# Editing a minibinder against a Pseudomonas DUF1652 protein

The target is a DUF1652 domain-containing protein from Pseudomonas.

Target sequence: MTHFTRGEIEALLQHNHPGFRFNCCRQLDGCYAISLRHPSQGRAPTTVVGISGEELCTAEQVESLGQELIRTYAAA

Starting binder sequence: GPSLPPSRFLLSESAKRRVRATLERELPDLKDAELTFHRAVRYPGQPIVVPVDVRDKNGNEETFVFRSKAEGMWELLTPEQLQ

Here is the predicted structure of the unmutated complex.
């Protein structure tokens, strides 16, 4: 087992992006679902699914995911 | 009530890559096809399904449905499984 846990992923995302609120949940298929919102923007949260733990083994990988999530939120 | 409504989600980039890999393995003639991912759908207690529009090199379009499996894997559903 070489990837971060649900709580570690959530904490890293939250630390790196303090303007957003993240909620990370591990689903039955072993992948993660992450919801994110920006409290000051008054929008519904964006939820992204199918996130593989195999790509979340380093802080750099979690930051890369964070930027994907924020781009997804901005485009929504 | 009887059945609960489905939830809808956006598919991550890593999930999109895995779905494409399944498509190319199952239907090699669609290698390099243009894919458009719809929102993933989850009925309570069921695996996630994702409809994908596929446009081949000749401009022909078809929609395929993929269902999530364990460990981030996906399977292409047959017409019988879609009912």
């Amino acid at each position: 087992m070489t990837h971060f846990t649900r709580g570690e992923i959530e904490a890293l995302l939250q630390h790196n992006h303090p303007g957003f609120r993240f909620n990370c949940c591990r689903q039955l298929d072993g992948c993660y679902a992450i919801s994110l919102r920006h409290p000051s923007q008054g929008r519904a949260p964006t939820t992204v699914v199918g996130i593989s733990g195999e790509e979340l083994c380093t802080a750099e990988q979690v930051e890369s995911l964070g930027q994907e999530l924020i781009r997804t939120y901005a485009a929504a | 009530g009887p059945s609960l409504p489905p939830s809808r989600f956006l598919l991550s980039e890593s999930a999109k890559r895995r779905v494409r890999a399944t498509l190319e393995r199952e239907l090699p003639d669609l290698k390099d096809a243009e894919l458009t991912f719809h929102r993933a759908v989850r009925y309570p207690g069921q695996p996630i399904v994702v409809p994908v529009d596929v446009r081949d090199k000749n401009g022909n379009e078809e929609t395929f449905v993929f269902r999530s499996k364990a460990e981030g894997m996906w399977e292409l559903l047959t017409p019988e499984q879609l009912q």

Every structure and binding effect described here is computed, and none is measured.

## E13→D and S68→N

Problem: How would you rate E13→D with S68→N as a modification to the binder?

Solution: Harmful, most likely. In the binder's first helix, D13 keeps the backbone hydrogen bond to target E68 and still puts one negative charge beside another. N68, in the fifth strand, only grazes target D29 and C31. Binder R42 and E71 gain contacts, but binder R18 loses its hydrogen bond to target S52. Neither edit can be blamed alone, and the starting design remains the current lead.

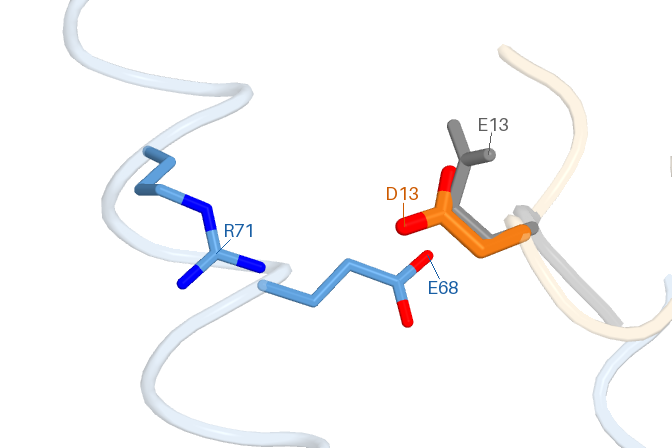
E13→D near target E68 and R71, with the old side chain gray, the new one orange and target residues blue. Here and below, any dashes link polar atoms that lie close in one sampled model; the text follows the consensus of the predictions, so the two can differ.

## F9→S

Problem: Does F9→S reduce binding to the target?

Solution: No, binding is predicted to hold. In the binder's first strand, serine rests against target T47 and V49 as phenylalanine does, while binder S14 and R42 gain hydrogen bonds to target E55 and Q27, respectively. The ring appears dispensable, but removing it brings no clear advantage, so the current lead keeps F9.

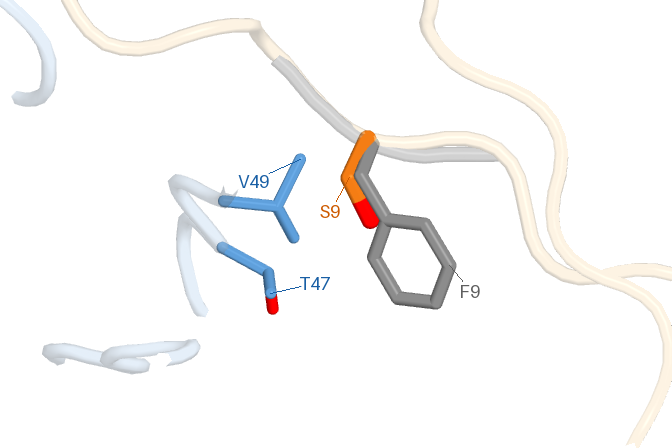
F9→S beside target T47 and V49.

## F9→Y

Problem: Suppose F9→Y is introduced into the binder. What happens to its binding?

Solution: It is predicted to improve. Tyrosine lies against the same target residues, T47 and V49. Its hydroxyl may suit this partly polar surface, though the contacts do not settle the cause. Binder R42 gains a hydrogen bond to target Q27, but it does so in both earlier mutants too. This mutant becomes the current lead.

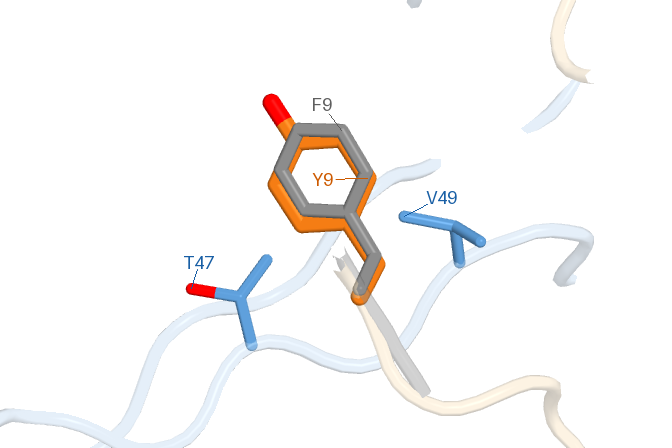
F9→Y beside target T47 and V49.

## A70→M

Problem: How does A70→M rate as a change to binding?

Solution: Beneficial, by prediction. Alanine in the binder's fifth strand scarcely reaches target D29, whereas the longer, flexible methionine settles against that loop residue. The contact is closer, although that alone does not establish why the mutant fares better. M70 joins the current lead.

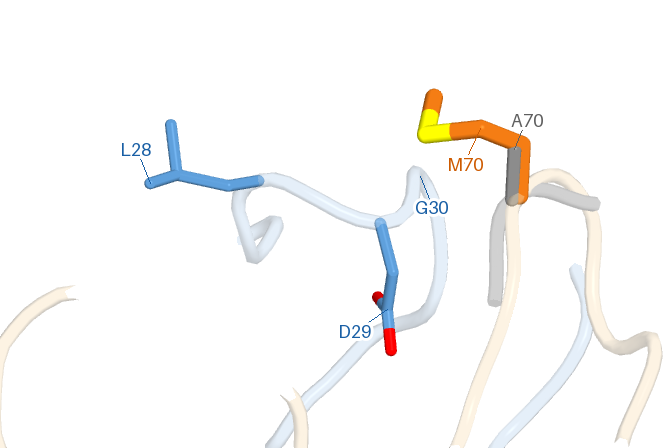
A70→M beside target L28, D29 and G30.

## R8→Y and L10→M

Problem: Do R8→Y and L10→M together reduce binding to the target?

Solution: No, they are predicted to increase it. Both sit in the binder's first strand, where position 8 makes no lasting target contact with either side chain. M10 keeps the backbone hydrogen bonds to target T47 and V49 and the packing against T72, and it also reaches V48. A flexible side chain may fit better between the target's strand and helix, but neither edit is tested alone. Both enter the current lead.

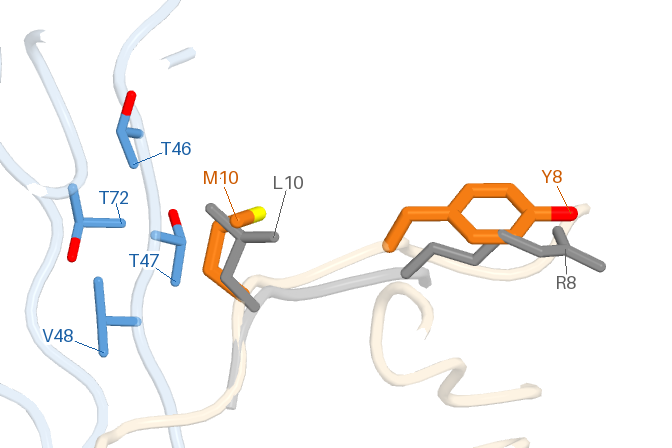
L10→M and R8→Y with target T46, T47, V48 and T72.

## M10→N

Problem: Suppose the binder receives M10→N. What becomes of its binding?

Solution: Little change is expected. Asparagine preserves the backbone pairing with target T47 and V49 and the packing against V48 and T72, and its amide adds a hydrogen bond to the T47 backbone. That bond may offset the cost of tucking a polar group into the interface. The current lead keeps M10.

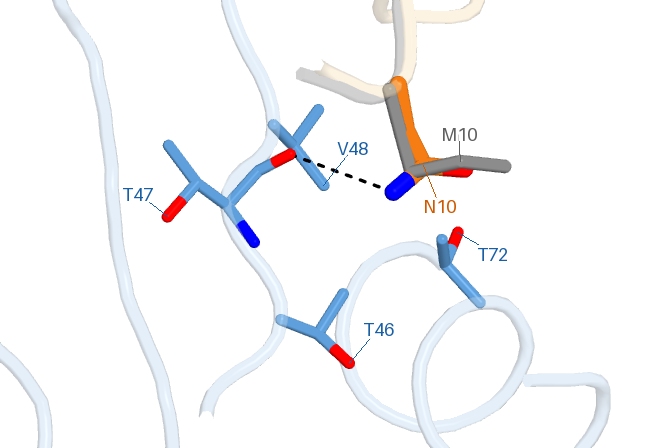
M10→N among target T46, T47, V48 and T72.

## T36→D

Problem: How would you rate the effect of T36→D on binding?

Solution: Neutral, according to the prediction. Position 36, in the binder's second strand, has no persistent contact with the target before or after, so the added charge probably lies too far away to matter. The bond between binder R42 and target Q27 turns up again without clear benefit. The edit is not kept.

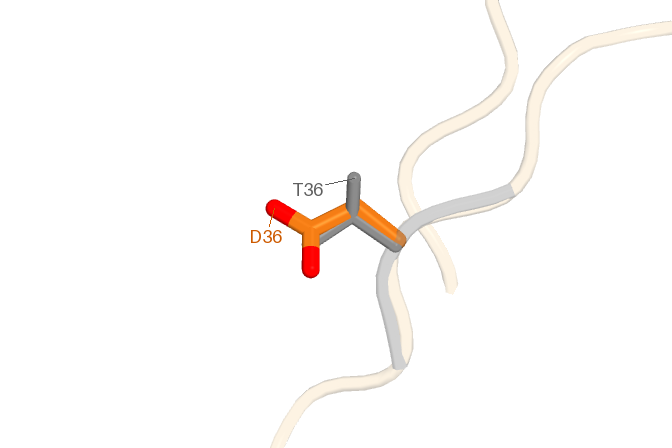
T36→D, with no target residue near enough to be drawn.

## A15→D

Problem: Does A15→D reduce binding to the target?

Solution: Yes, predicted binding falls sharply. A15, in the binder's first helix, sits against target G50, whose lack of a side chain allows a close approach. The mutant cannot be placed reliably on the target, so its contacts are unknown. Aspartate plausibly crowds the spot and buries a charge where a methyl group fits. The current lead keeps A15.

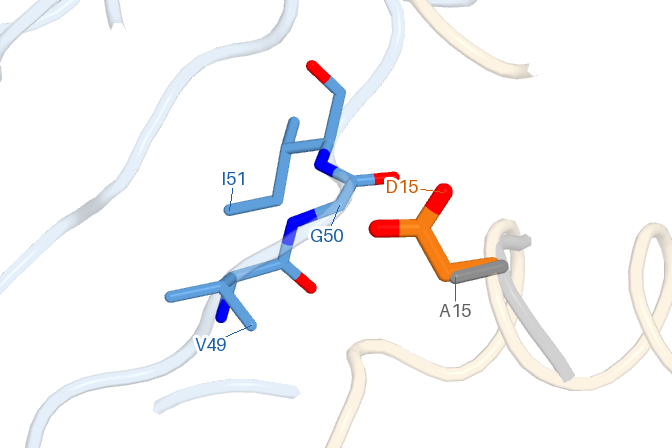
A15→D, overlaid on the earlier design's pose, with target V49, G50 and I51.

## M70→N

Problem: Suppose M70→N is made in the binder. How does binding respond?

Solution: The prediction is for hardly any change. Methionine lies against target L28 and D29 in the current lead, while asparagine only brushes D29. Since giving up that packing costs so little, packing alone does not explain methionine's earlier advantage over alanine. M70 stays.

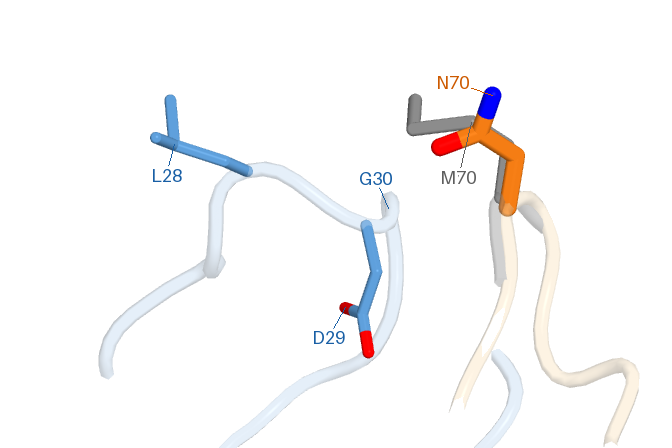
M70→N beside target L28, D29 and G30.

## M10→N, L11→V and K69→E

Problem: How do M10→N, L11→V and K69→E rate as a combined modification?

Solution: Beneficial, most likely. Binder N10 again adds a hydrogen bond to the backbone of target T47. V11 in the first strand only skims target V48 and V49, and E69 in the fifth only skims target D29, like the residues they replace. Elsewhere, binder S14 gains a hydrogen bond to the backbone of target S52, binder R18 leans on that same serine, and binder R42 bonds to target Q27.

Because M10→N alone changes little, the gain probably needs at least one of the other edits, perhaps through a small shift in how the first helix sits. All three pass into the current lead.

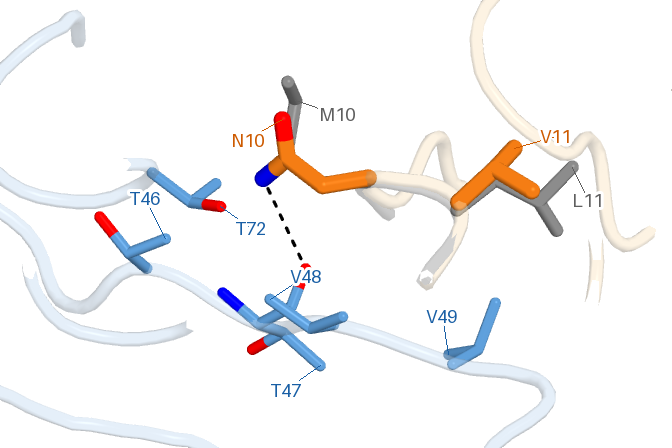
M10→N and L11→V with target T46, T47, V48, V49 and T72.

## S14→N

Problem: Does S14→N reduce binding to the target?

Solution: Yes, it is predicted to reduce it. In the binder's first helix, asparagine keeps serine's hydrogen bonds to target E55 and the S52 backbone, and also presses against E55. Meanwhile, binder R18 loses its salt bridge to that glutamate. The larger side chain may be disturbing its neighbour's charge pairing. The current lead keeps S14.

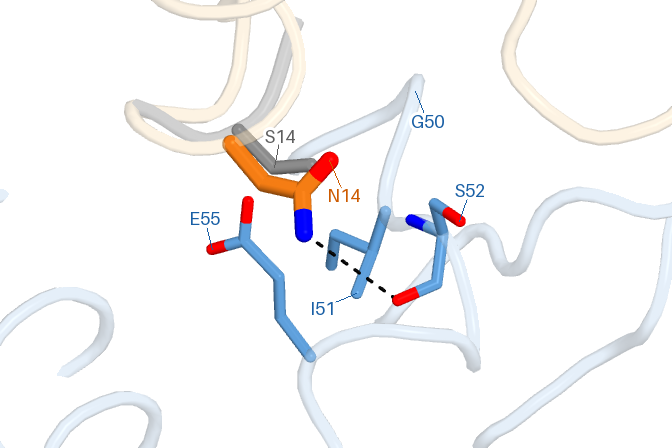
S14→N near target G50, I51, S52 and E55.

## R42→T

Problem: Suppose R42→T is introduced. What happens to binding?

Solution: It is expected to stay much the same. Threonine in the binder's third strand gives up arginine's hydrogen bond to target Q27. Binder S14 trades its bond to target E55 for one to the G50 backbone, and binder I48 and S68 settle against target Q27 and D29, respectively. Either the arginine's bond is worth little or these adjustments compensate. The current lead is unchanged.

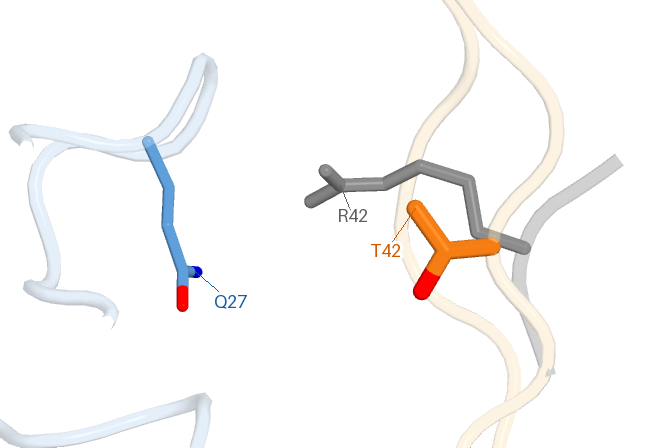
R42→T near target Q27.

## S12→L

Problem: How would you rate S12→L as a modification to binding?

Solution: Severely harmful, by prediction. S12 occupies the binder's loop between the first strand and helix. Its backbone pairs with target V49, its hydroxyl bonds to the backbone of V49 and G50, and it rests against I51. With leucine, no dependable arrangement of the complex emerges. Leucine cannot make the hydroxyl's bonds and is probably too bulky for this junction, so S12 stays.

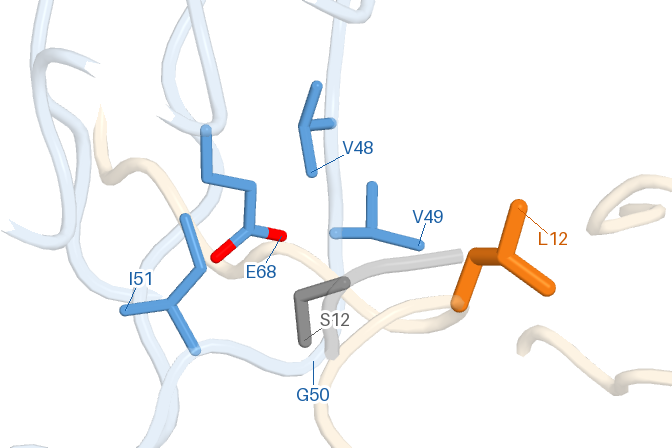
S12→L, overlaid on the earlier design's pose, with target V48, V49, G50, I51 and E68.

## S14→A and R18→V

Problem: Do S14→A and R18→V together reduce binding?

Solution: Yes, the computed loss is large. In the current lead, binder S14 hydrogen-bonds to target S52 and E55, while binder R18 bonds to S52 and forms salt bridges with target E54 and E55. A14 makes only glancing contact, and V18 makes none that lasts. Small nonpolar side chains seem to leave this acidic target loop without partners, though each edit's share is unknown. Neither is kept.

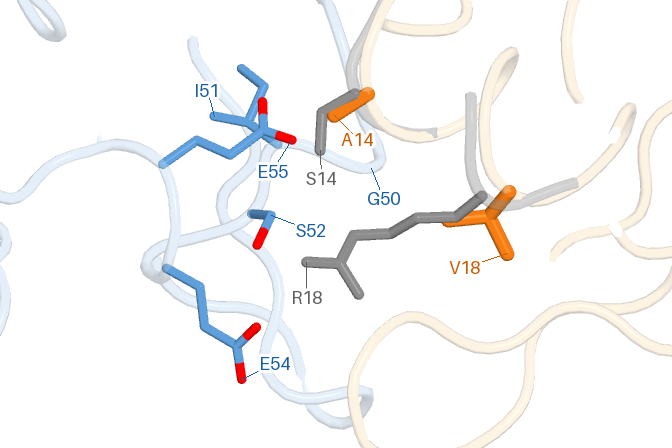
S14→A and R18→V with target G50, I51, S52, E54 and E55.

## R17→N and A40→I

Problem: Suppose the binder takes on both R17→N and A40→I. What happens to its binding?

Solution: It is predicted to weaken greatly. R17, in the binder's first helix, forms a salt bridge with target E55, and A40, in the third strand, just reaches target V49. The mutant has no trustworthy placement from which to read contacts. Lost charge pairing, crowding by isoleucine or both could be responsible. The current lead stands.

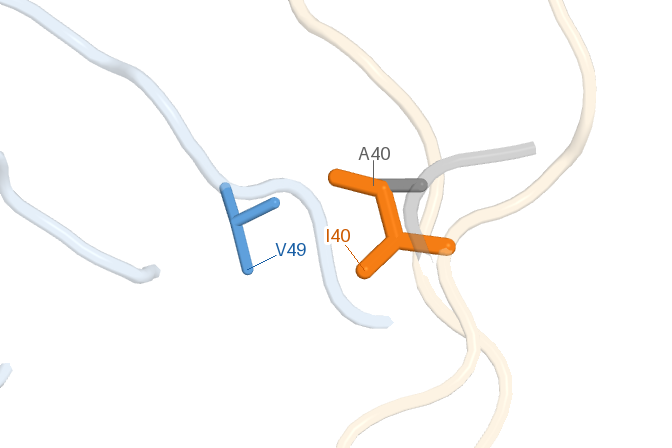
A40→I near target V49.

## S14→D, R18→H and R42→Q

Problem: How do S14→D, R18→H and R42→Q rate together?

Solution: Very harmful, most likely. Binder D14 keeps the bond to the backbone of target S52 but loses the one to E55, bringing a negative charge toward an acidic loop. Binder H18, shorter than arginine and mostly uncharged, loses hold of target S52, E54 and E55. Binder Q42 hardly meets target Q27. Since replacing R42 with threonine costs little, the helix edits are the likelier cause. None is carried forward.

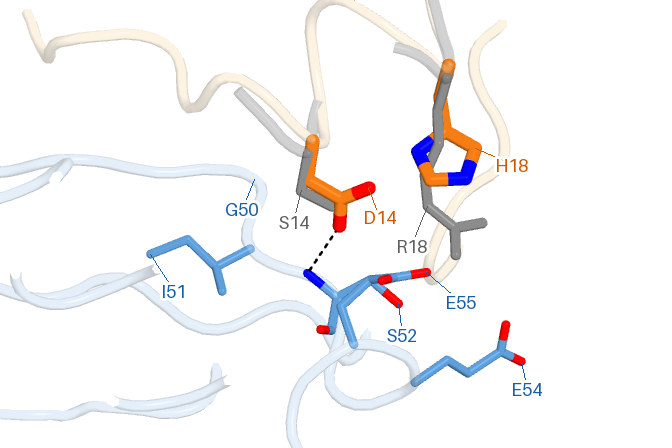
S14→D and R18→H with target G50, I51, S52, E54 and E55.

## S14→T, R18→H and E69→H

Problem: Does combining S14→T, R18→H and E69→H reduce binding?

Solution: Yes, modelled binding drops steeply. Binder T14 retains the hydrogen bond to target E55 but loses the one to the S52 backbone. Binder H18 only grazes target S52 and E55, with no salt bridges, and binder H69 loses a faint contact with target D29. Every mutant lacking R18 fares much worse, which points to that arginine, but each also alters S14, so their effects cannot be separated. The current lead is retained.

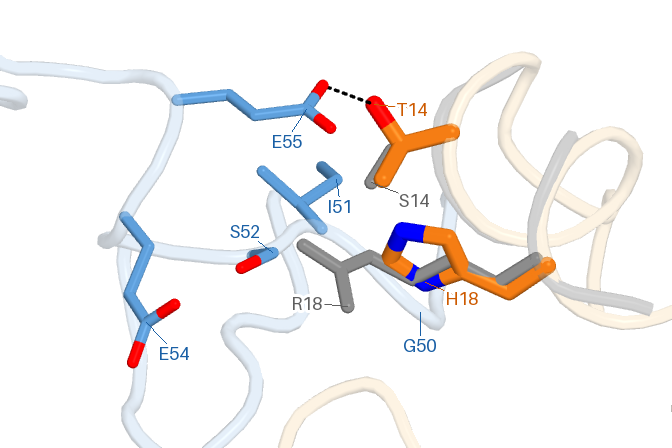
S14→T and R18→H with target G50, I51, S52, E54 and E55.

## What this target wants from a binder

The best design carries R8→Y, F9→Y, L10→N, L11→V, K69→E and A70→M. It is predicted to bind far better than the starting design, and its interface is modelled with confidence.

Final binder sequence: GPSLPPSYYNVSESAKRRVRATLERELPDLKDAELTFHRAVRYPGQPIVVPVDVRDKNGNEETFVFRSEMEGMWELLTPEQLQ

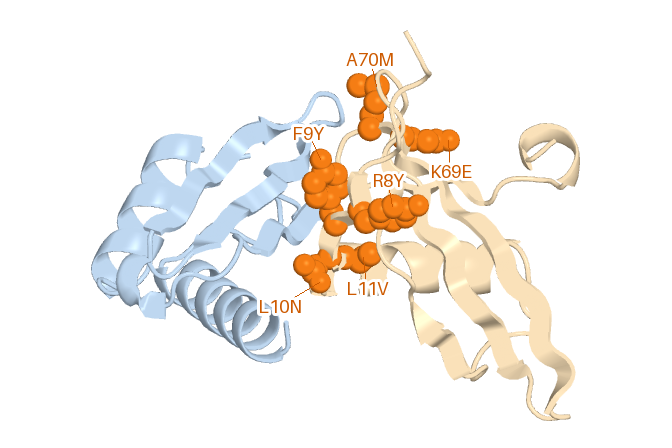
The whole final complex, with the target pale blue, the binder pale orange and side chains that differ from the start as orange spheres.

The predictions favor a binder that pairs its backbone with the target strand at T47 and V49, through binder positions 10 and 12. Tyrosine does best of the residues tried at binder position 9. At position 10, methionine and asparagine both reach target V48 and T72 and serve about equally. Where the binder passes target G50, the predictions favor small side chains: serine at 12 to bond to the target backbone, and alanine at 15 to fit closely.

Facing the target's S52, E54 and E55 loop, they favor a helix offering hydrogen bonds and long, positive side chains, with serine at 14 and arginines at 17 and 18, although the evidence for the arginines comes only from combined edits. Binder S68 and E71 also hydrogen-bond to target D29, and E71 pairs its charge with target R26. Binder positions 36 and 42 tolerate the replacements tried, and position 70 accepts methionine or asparagine.

What the predictions disfavor is bulk at binder position 12, an acidic side chain at 15, and edits that strip the first helix of its salt bridges to the target's acidic loop.